Student: The target is a transglycosylase SLT domain-containing protein from Pseudomonadota.

Target sequence: MAPKPKKKIHSHKDKLTPKSVTAPQKVEVDDTARLKEIRSLVEKNNQSSLPTDLIICQIYMESRFDSNPHNSDSSAKGLMQLLKAPIREMYRIENMQKPRSERLTDEEAFKKADVFHDSPSLLNDAINIQTGTKYLQMLIDKQKKKGASDPISEAYKDYRGLRNGIYYRKIKAMADKLKDNPESMQILRDGVK

Starting minibinder: MKEIKKDYKDILERLKEMNVGLTEKELFDYAKHQARFFVPDGEISKEELEKRNKEIVKSYLKD

Predicted starting complex, target first:
């Protein structure tokens, strides 16, 4: 397994910096190419009803498009920064949907969830996006069943653990702009300020 | 500081709703990650942020 580059950091004075041409490989400052790659990954792997542009903005908010961010103080994994608690919740929800004769105990379901979360699978971009968007869809479905007037907004409050709504408002505003300028990294960089 | 306390209360309530059997370390990990987006780098130290996250975890474990 090749080690991931140590880290990808977007400087506060970033895009006005002259580009370096001394590197023999693709230069890390070509963010437009990465945005196109991320768009393709989302289009192919989105397991939710949410728009492609919203998921792209969410990924940028979470990881700055880095598949293995240096986040040593956290168990968060991959592009969507998936934590242990959400993975356990996914497994518990799916377990409760099984016929009673097939259900695991919560403890058994959580062990399976932890095996998945601890595995290298969530560092795979496709699997990471599939998992995170599947979880988002579960939260949306829950809010719809509860009769929420805006299930997507409420699901994002559940996703973040906060009731102030700022996370969703930010990525929604970014996504609305990105729809009009689909290759603009500047929209993403401005949105996370 | 008052806004940070409210945010941590929200996180704690969400963790209780999830009901996923987390250890103290896992609760701290969740709270620390989720709090990252409320406090821009440099407004409080990492040490102060960890202290606040530990207070949330302790409160959750009490009740």

Tutor: All structures and binding effects here are model predictions, and experiments might show otherwise.

Student: What happens to the binder with p.Arg14Glu, p.Glu17Phe and p.Glu26Gln?

Tutor: Predicted affinity falls sharply, and no reliable complex emerges. In the parent, helix 1 residues Arg14 and Glu17 form salt bridges with target Glu89 and Lys142, respectively, while Glu26 in helix 2 pairs with target Lys84. Glutamate at 14 would face the target's acidic Glu89 and Asp158, a plausible repulsion, though any of the edits could contribute.

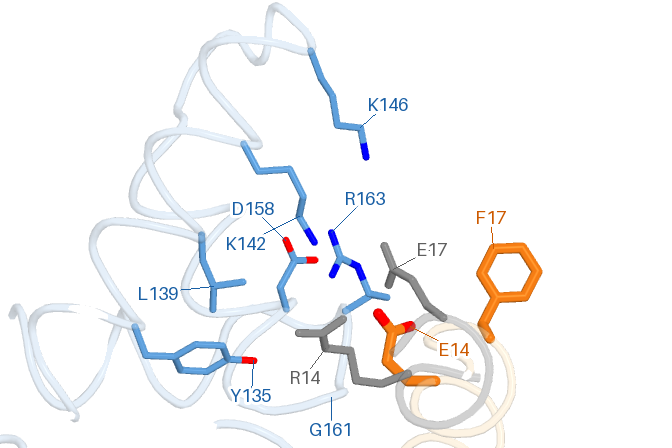
p.Arg14Glu and p.Glu17Phe near target Tyr135, Lys142 and Asp158, with old side chains gray, new ones orange and target residues blue. Each close-up shows one of several predicted models, with close polar atoms joined by dashes; the text follows the consensus of the predictions, so the two can differ.

Student: What about p.Leu49Arg?

Tutor: It ranks about level with the parent, which stays. Neither side chain at this helix 3 position holds a contact with the target.

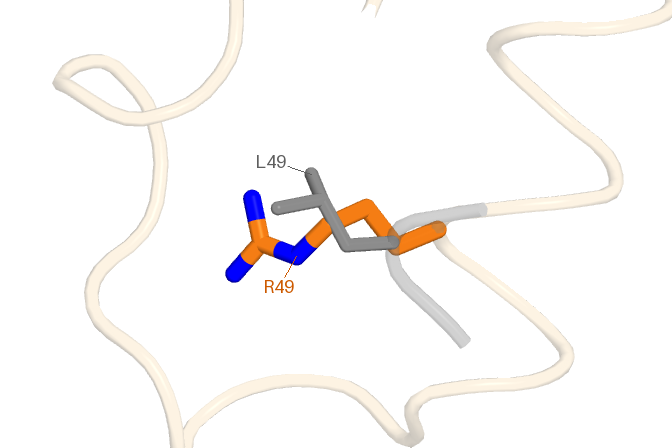
p.Leu49Arg, with no target residue close enough to draw.

Student: And p.Lys9Gln?

Tutor: Predicted binding is essentially unchanged, so the edit is left behind. It removes a helix 1 charge that has no regular partner on the target.

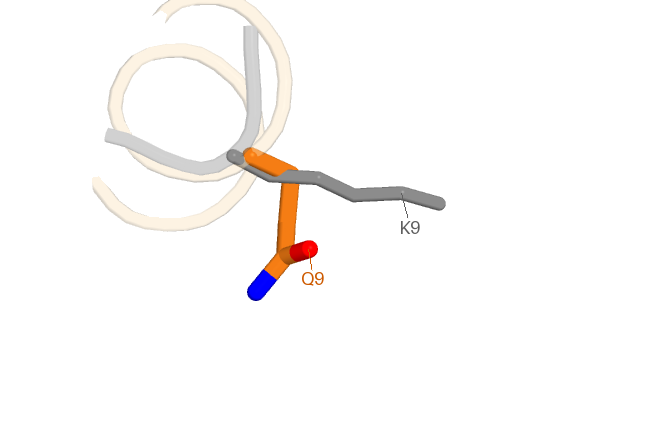
p.Lys9Gln, with no target residue in range.

Student: Does p.Lys25Asp matter?

Tutor: Predicted affinity hardly moves, and the parent stands. This helix 2 position stays off the interface with either charge, although binder Lys32 loses its salt bridge to target Asp73.

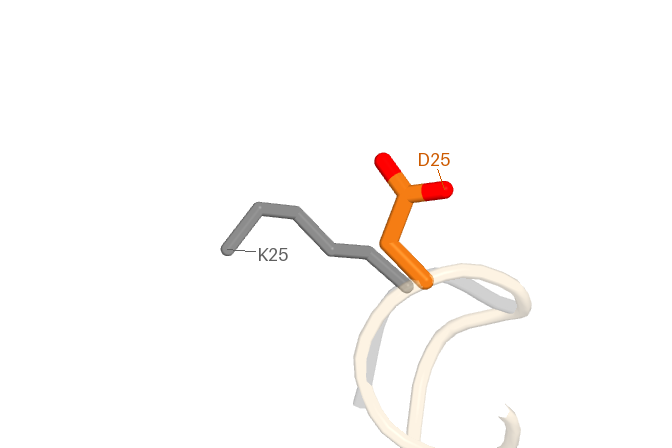
p.Lys25Asp, without nearby target residues.

Student: How do p.Ser45Thr, p.Leu49Arg and p.Arg52Leu fare together?

Tutor: This variant is predicted to bind more tightly and becomes the parent. Position 45 lies in a loop, the others in helix 3, and none steadily touches the target. Binder Asn19 gains a backbone hydrogen bond to target Arg92, but that also appeared in level-ranking variants, so the contacts leave the gain unexplained.

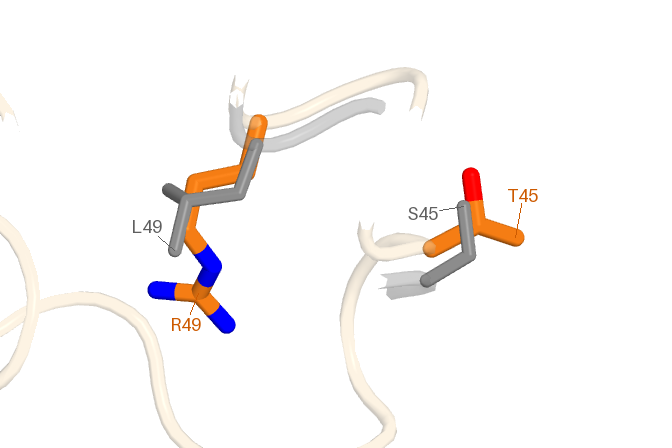
p.Ser45Thr and p.Leu49Arg, with no target residue nearby.

Student: What does p.Arg14Met do?

Tutor: Predicted binding is weaker, so Arg14 stays. Besides pairing with Glu89, the arginine hydrogen-bonds to the target's Tyr135 and Asp158 backbone. Methionine keeps only the packing against target Gly161, and binder Asp10 loses its hold on target Leu162 and Arg163. This isolated edit suggests the site needs arginine's charge and hydrogen-bond donors as well as its length.

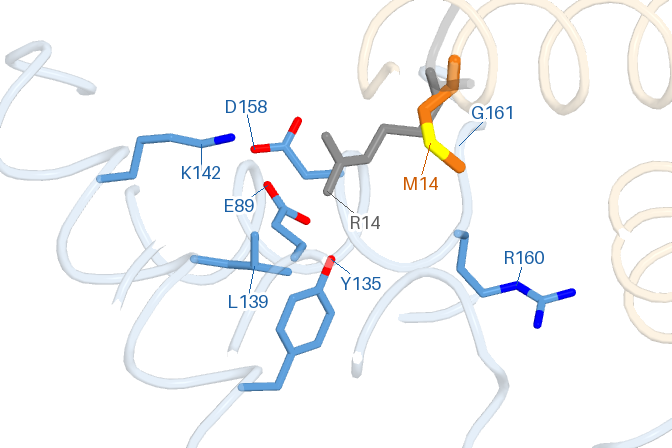
p.Arg14Met among target Glu89, Tyr135, Asp158 and Gly161.

Student: And p.Glu17Gln, p.Asp29Phe and p.Phe37Ala?

Tutor: The variant ranks lower and is set aside. Gln17 loses the salt bridge to target Lys142. In helix 2, Phe29 cannot reproduce aspartate's hydrogen bonds to target Ser75. Phe37 packed against target Met61, Arg160 and Tyr167, whereas the small Ala37 meets target Pro5 as the binder shifts position. These losses can't be weighed separately.

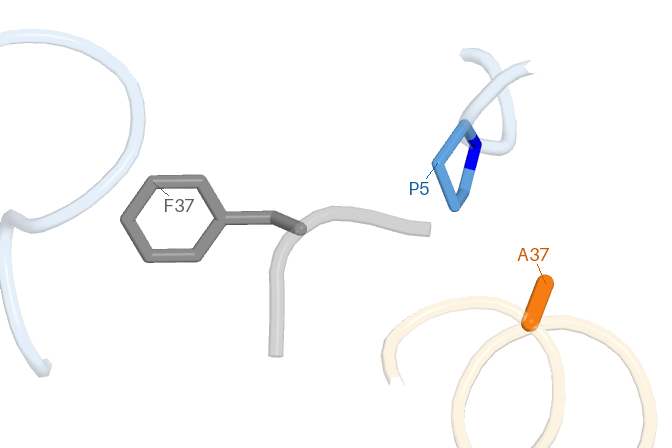
p.Phe37Ala beside target Pro5, with the old binder overlaid on the new pose.

Student: What about p.Phe38Gln?

Tutor: It ranks much the same and isn't kept. Like phenylalanine, glutamine at this helix 2 position rests against target Leu162, and it adds a hydrogen bond to target Asn164. An aromatic ring seems optional here.

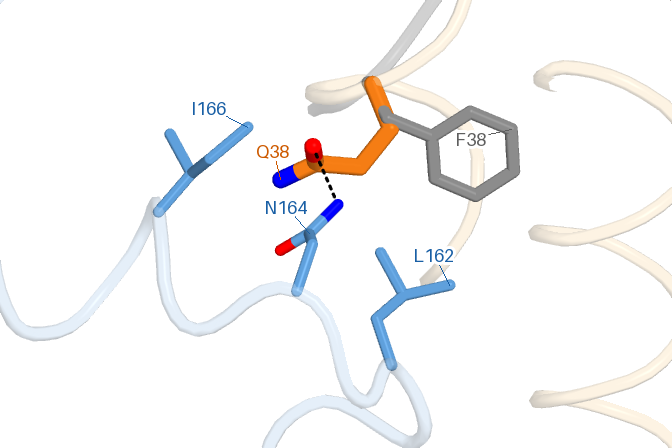
p.Phe38Gln near target Leu162, Asn164 and Ile166.

Student: How about p.Val20Asp, p.Gln34Tyr and p.Phe37Arg?

Tutor: Predicted binding is far weaker, with no dependable placement, so the parent remains. Its loop residue Val20 nestles against target Ala85, Arg88, Glu89 and Phe110, where aspartate would probably bury a charge. Gln34 in helix 2 hydrogen-bonds to target Tyr159 and Arg160, an arrangement bulky tyrosine may not fit. Arg37 would bring positive charge near that same Arg160. Each is a possible cause.

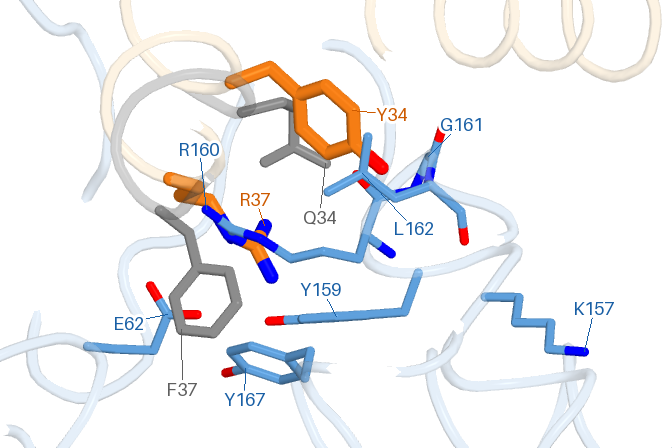
p.Phe37Arg and p.Gln34Tyr, overlaid on the parent's pose, near target Glu62, Tyr159, Arg160 and Tyr167.

Student: What comes of p.Leu61Phe?

Tutor: Predicted affinity rises, and the edit is carried forward. Neither residue at this helix 3 position engages the target, and binder Glu17 even loses its bridge to target Lys142. Better packing within the binder is conceivable, but the interface offers no explanation.

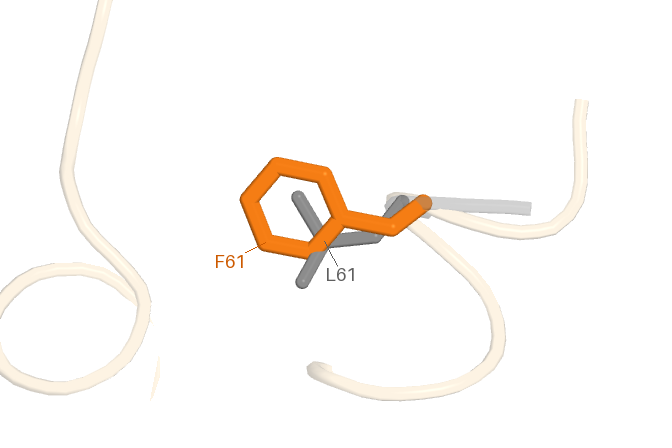
p.Leu61Phe, with no target residue in range.

Student: And p.Ala35Gly, p.Pro40Ala and p.Lys62Asn?

Tutor: Together they rank higher, giving a new parent. Positions 35 and 40 in helix 2 and 62 in helix 3 have no lasting target contacts. Elsewhere, binder Glu17 regains target Lys142, and binder Leu22 and Asp29 pack against target Arg88 and Ser75, respectively. The helices may settle differently, but no single edit can take credit.

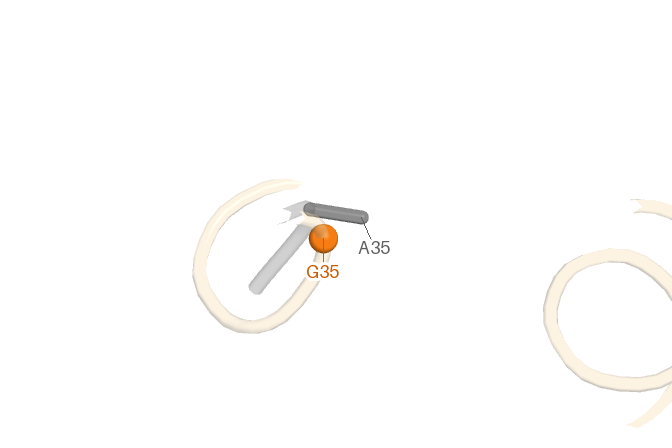
p.Ala35Gly, without nearby target residues.

Student: What happens with p.Lys2Thr, p.Lys5Glu and p.Asn53Ser?

Tutor: Predicted binding is stronger, and all are carried forward. These positions, in the opening loop, helix 1 and helix 3, sit off the interface. Binder Arg49 now replaces Lys32 as the salt-bridge partner of target Asp73, and binder Phe37 picks up packing against target Tyr167. The benefit is presumably indirect.

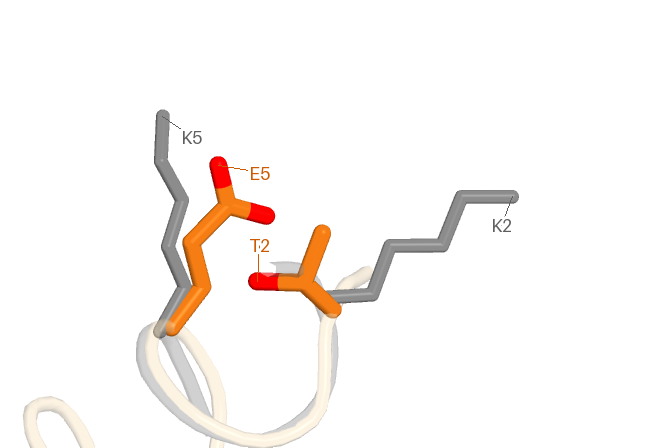
p.Lys2Thr and p.Lys5Glu, with no target residue nearby.

Student: What about p.Asp10Val, p.Met18Glu and p.Asp29Ser?

Tutor: The variant ranks far lower, lacks a credible bound arrangement and is discarded. Valine cannot make Asp10's side-chain hydrogen bond to the target's Arg163 backbone. Met18, in helix 1, lies against target Ala85 and Glu89, so glutamate there could meet a like charge. Serine may be too short for Asp29's bonds to target Ser75. Their separate effects are unknown.

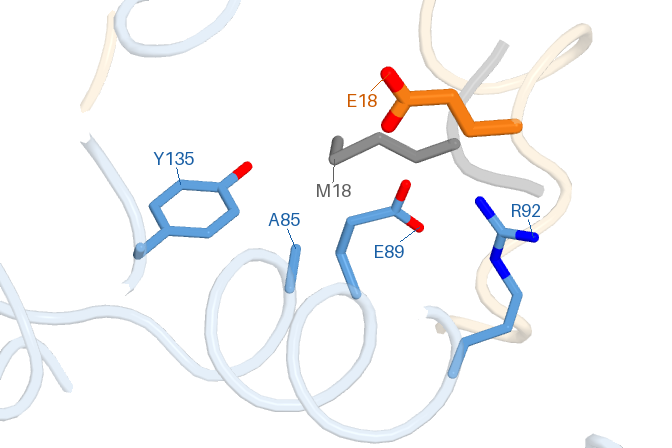
p.Met18Glu beside target Ala85, Glu89, Arg92 and Tyr135.

Student: And p.Asn19Asp?

Tutor: Predicted affinity holds steady, as does the parent. This loop residue hydrogen-bonds to target Arg92 through its backbone both before and after, which may be why the side chain matters little.

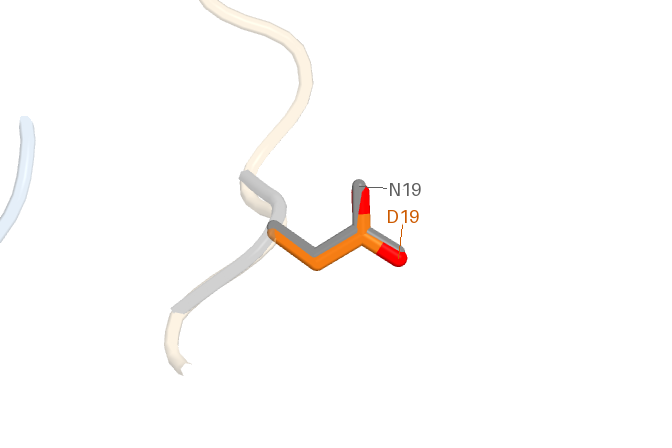
p.Asn19Asp, with no target residue close enough to draw.

Student: How do p.Asp10Leu, p.Gln34Asn and p.Phe37Met fare?

Tutor: They are predicted to bind much more weakly and are dropped. Leu10 still touches target Arg163 but loses the hydrogen bond. The shorter Asn34 keeps only part of glutamine's bonding to target Arg160. Met37 leaves the target's Met61, Arg160 and Tyr167 patch for Lys170. A new salt bridge from binder Asp41 to that lysine apparently cannot compensate.

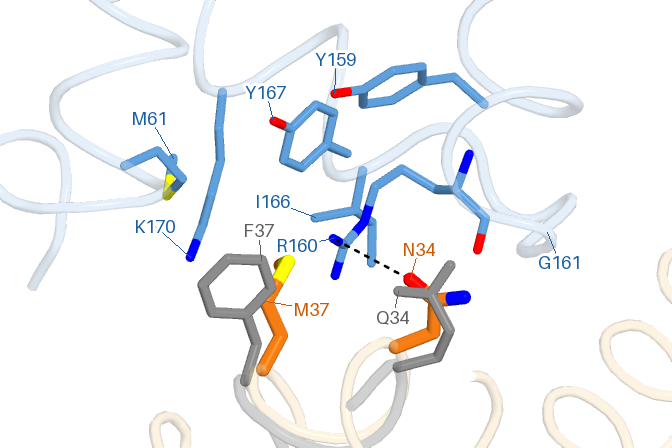
p.Phe37Met and p.Gln34Asn near target Met61, Arg160, Tyr167 and Lys170.

Student: What about p.Asp7Ala, p.Tyr8Phe and p.Leu52Tyr?

Tutor: The ranking is about the same, so the parent stays. In helix 1, Asp7 packs against target Leu162 and hydrogen-bonds to Asn164, whereas alanine only grazes that loop. Positions 8 and 52 remain off the interface. Asp7 looks dispensable, unless the other edits mask its loss.

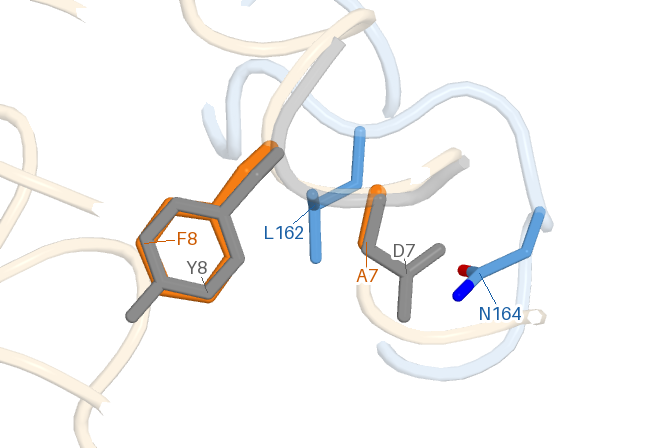
p.Asp7Ala and p.Tyr8Phe near target Leu162 and Asn164.

Student: And p.Asp7Ser, p.Gly35Ala and p.Ile44Val?

Tutor: Predicted affinity falls steeply, and none is kept. Ser7 only brushes the target loop, but so did Ala7 without such a penalty. Position 35 and loop position 44 have no stable target contacts, though binder Arg49 loses its bridge to target Asp73. A change in the binder's own packing is possible, since the contacts hardly explain so large a drop.

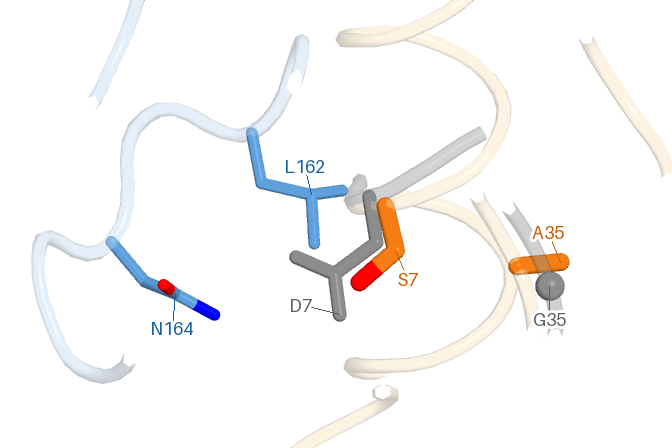
p.Asp7Ser and p.Gly35Ala, with target Leu162 and Asn164.

Student: Which design comes out best overall?

Tutor: The parent carrying p.Lys2Thr, p.Lys5Glu, p.Ala35Gly, p.Pro40Ala, p.Ser45Thr, p.Leu49Arg, p.Arg52Leu, p.Asn53Ser, p.Leu61Phe and p.Lys62Asn. It ranks far higher than the start, with a confidently predicted interface.

Final sequence: MTEIEKDYKDILERLKEMNVGLTEKELFDYAKHQGRFFVADGEITKEEREKLSKEIVKSYFND

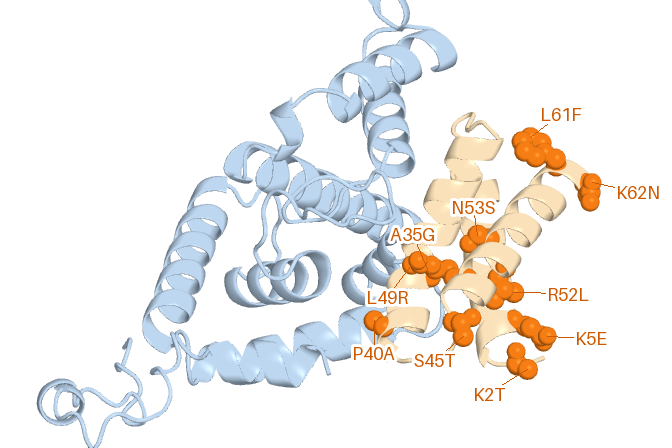
The final complex, with the target pale blue, the binder pale orange and side chains that differ from the start as orange spheres.

Student: So what does this target want from a binder?

Tutor: The predictions favor preserving the contacts of helix 1, helix 2 and their connecting loop. The clearest case is binder Arg14, a positive hydrogen-bond donor facing target Glu89, Tyr135 and Asp158.

Grouped edits give less certain support for nonpolar Met18 and Val20 against the target helix bearing Ala85, and aromatic Phe37 against target Met61, Arg160 and Tyr167. They also favor polar partners for the target's loops and helix ends: binder Asp10 for Arg163, Asp29 for Ser75 and Gln34 for Arg160, plus acidic Glu26 for Lys84.

The predictions argue against removing the positive charge at binder position 14 and, more tentatively, against acids at 18 or 20 or losing the ring at 37. Binder positions 9, 19, 25 and 38 tolerate the substitutions tried. Every retained edit lay off the interface when introduced, so the favored route is to keep the binding face and vary the scaffold behind it.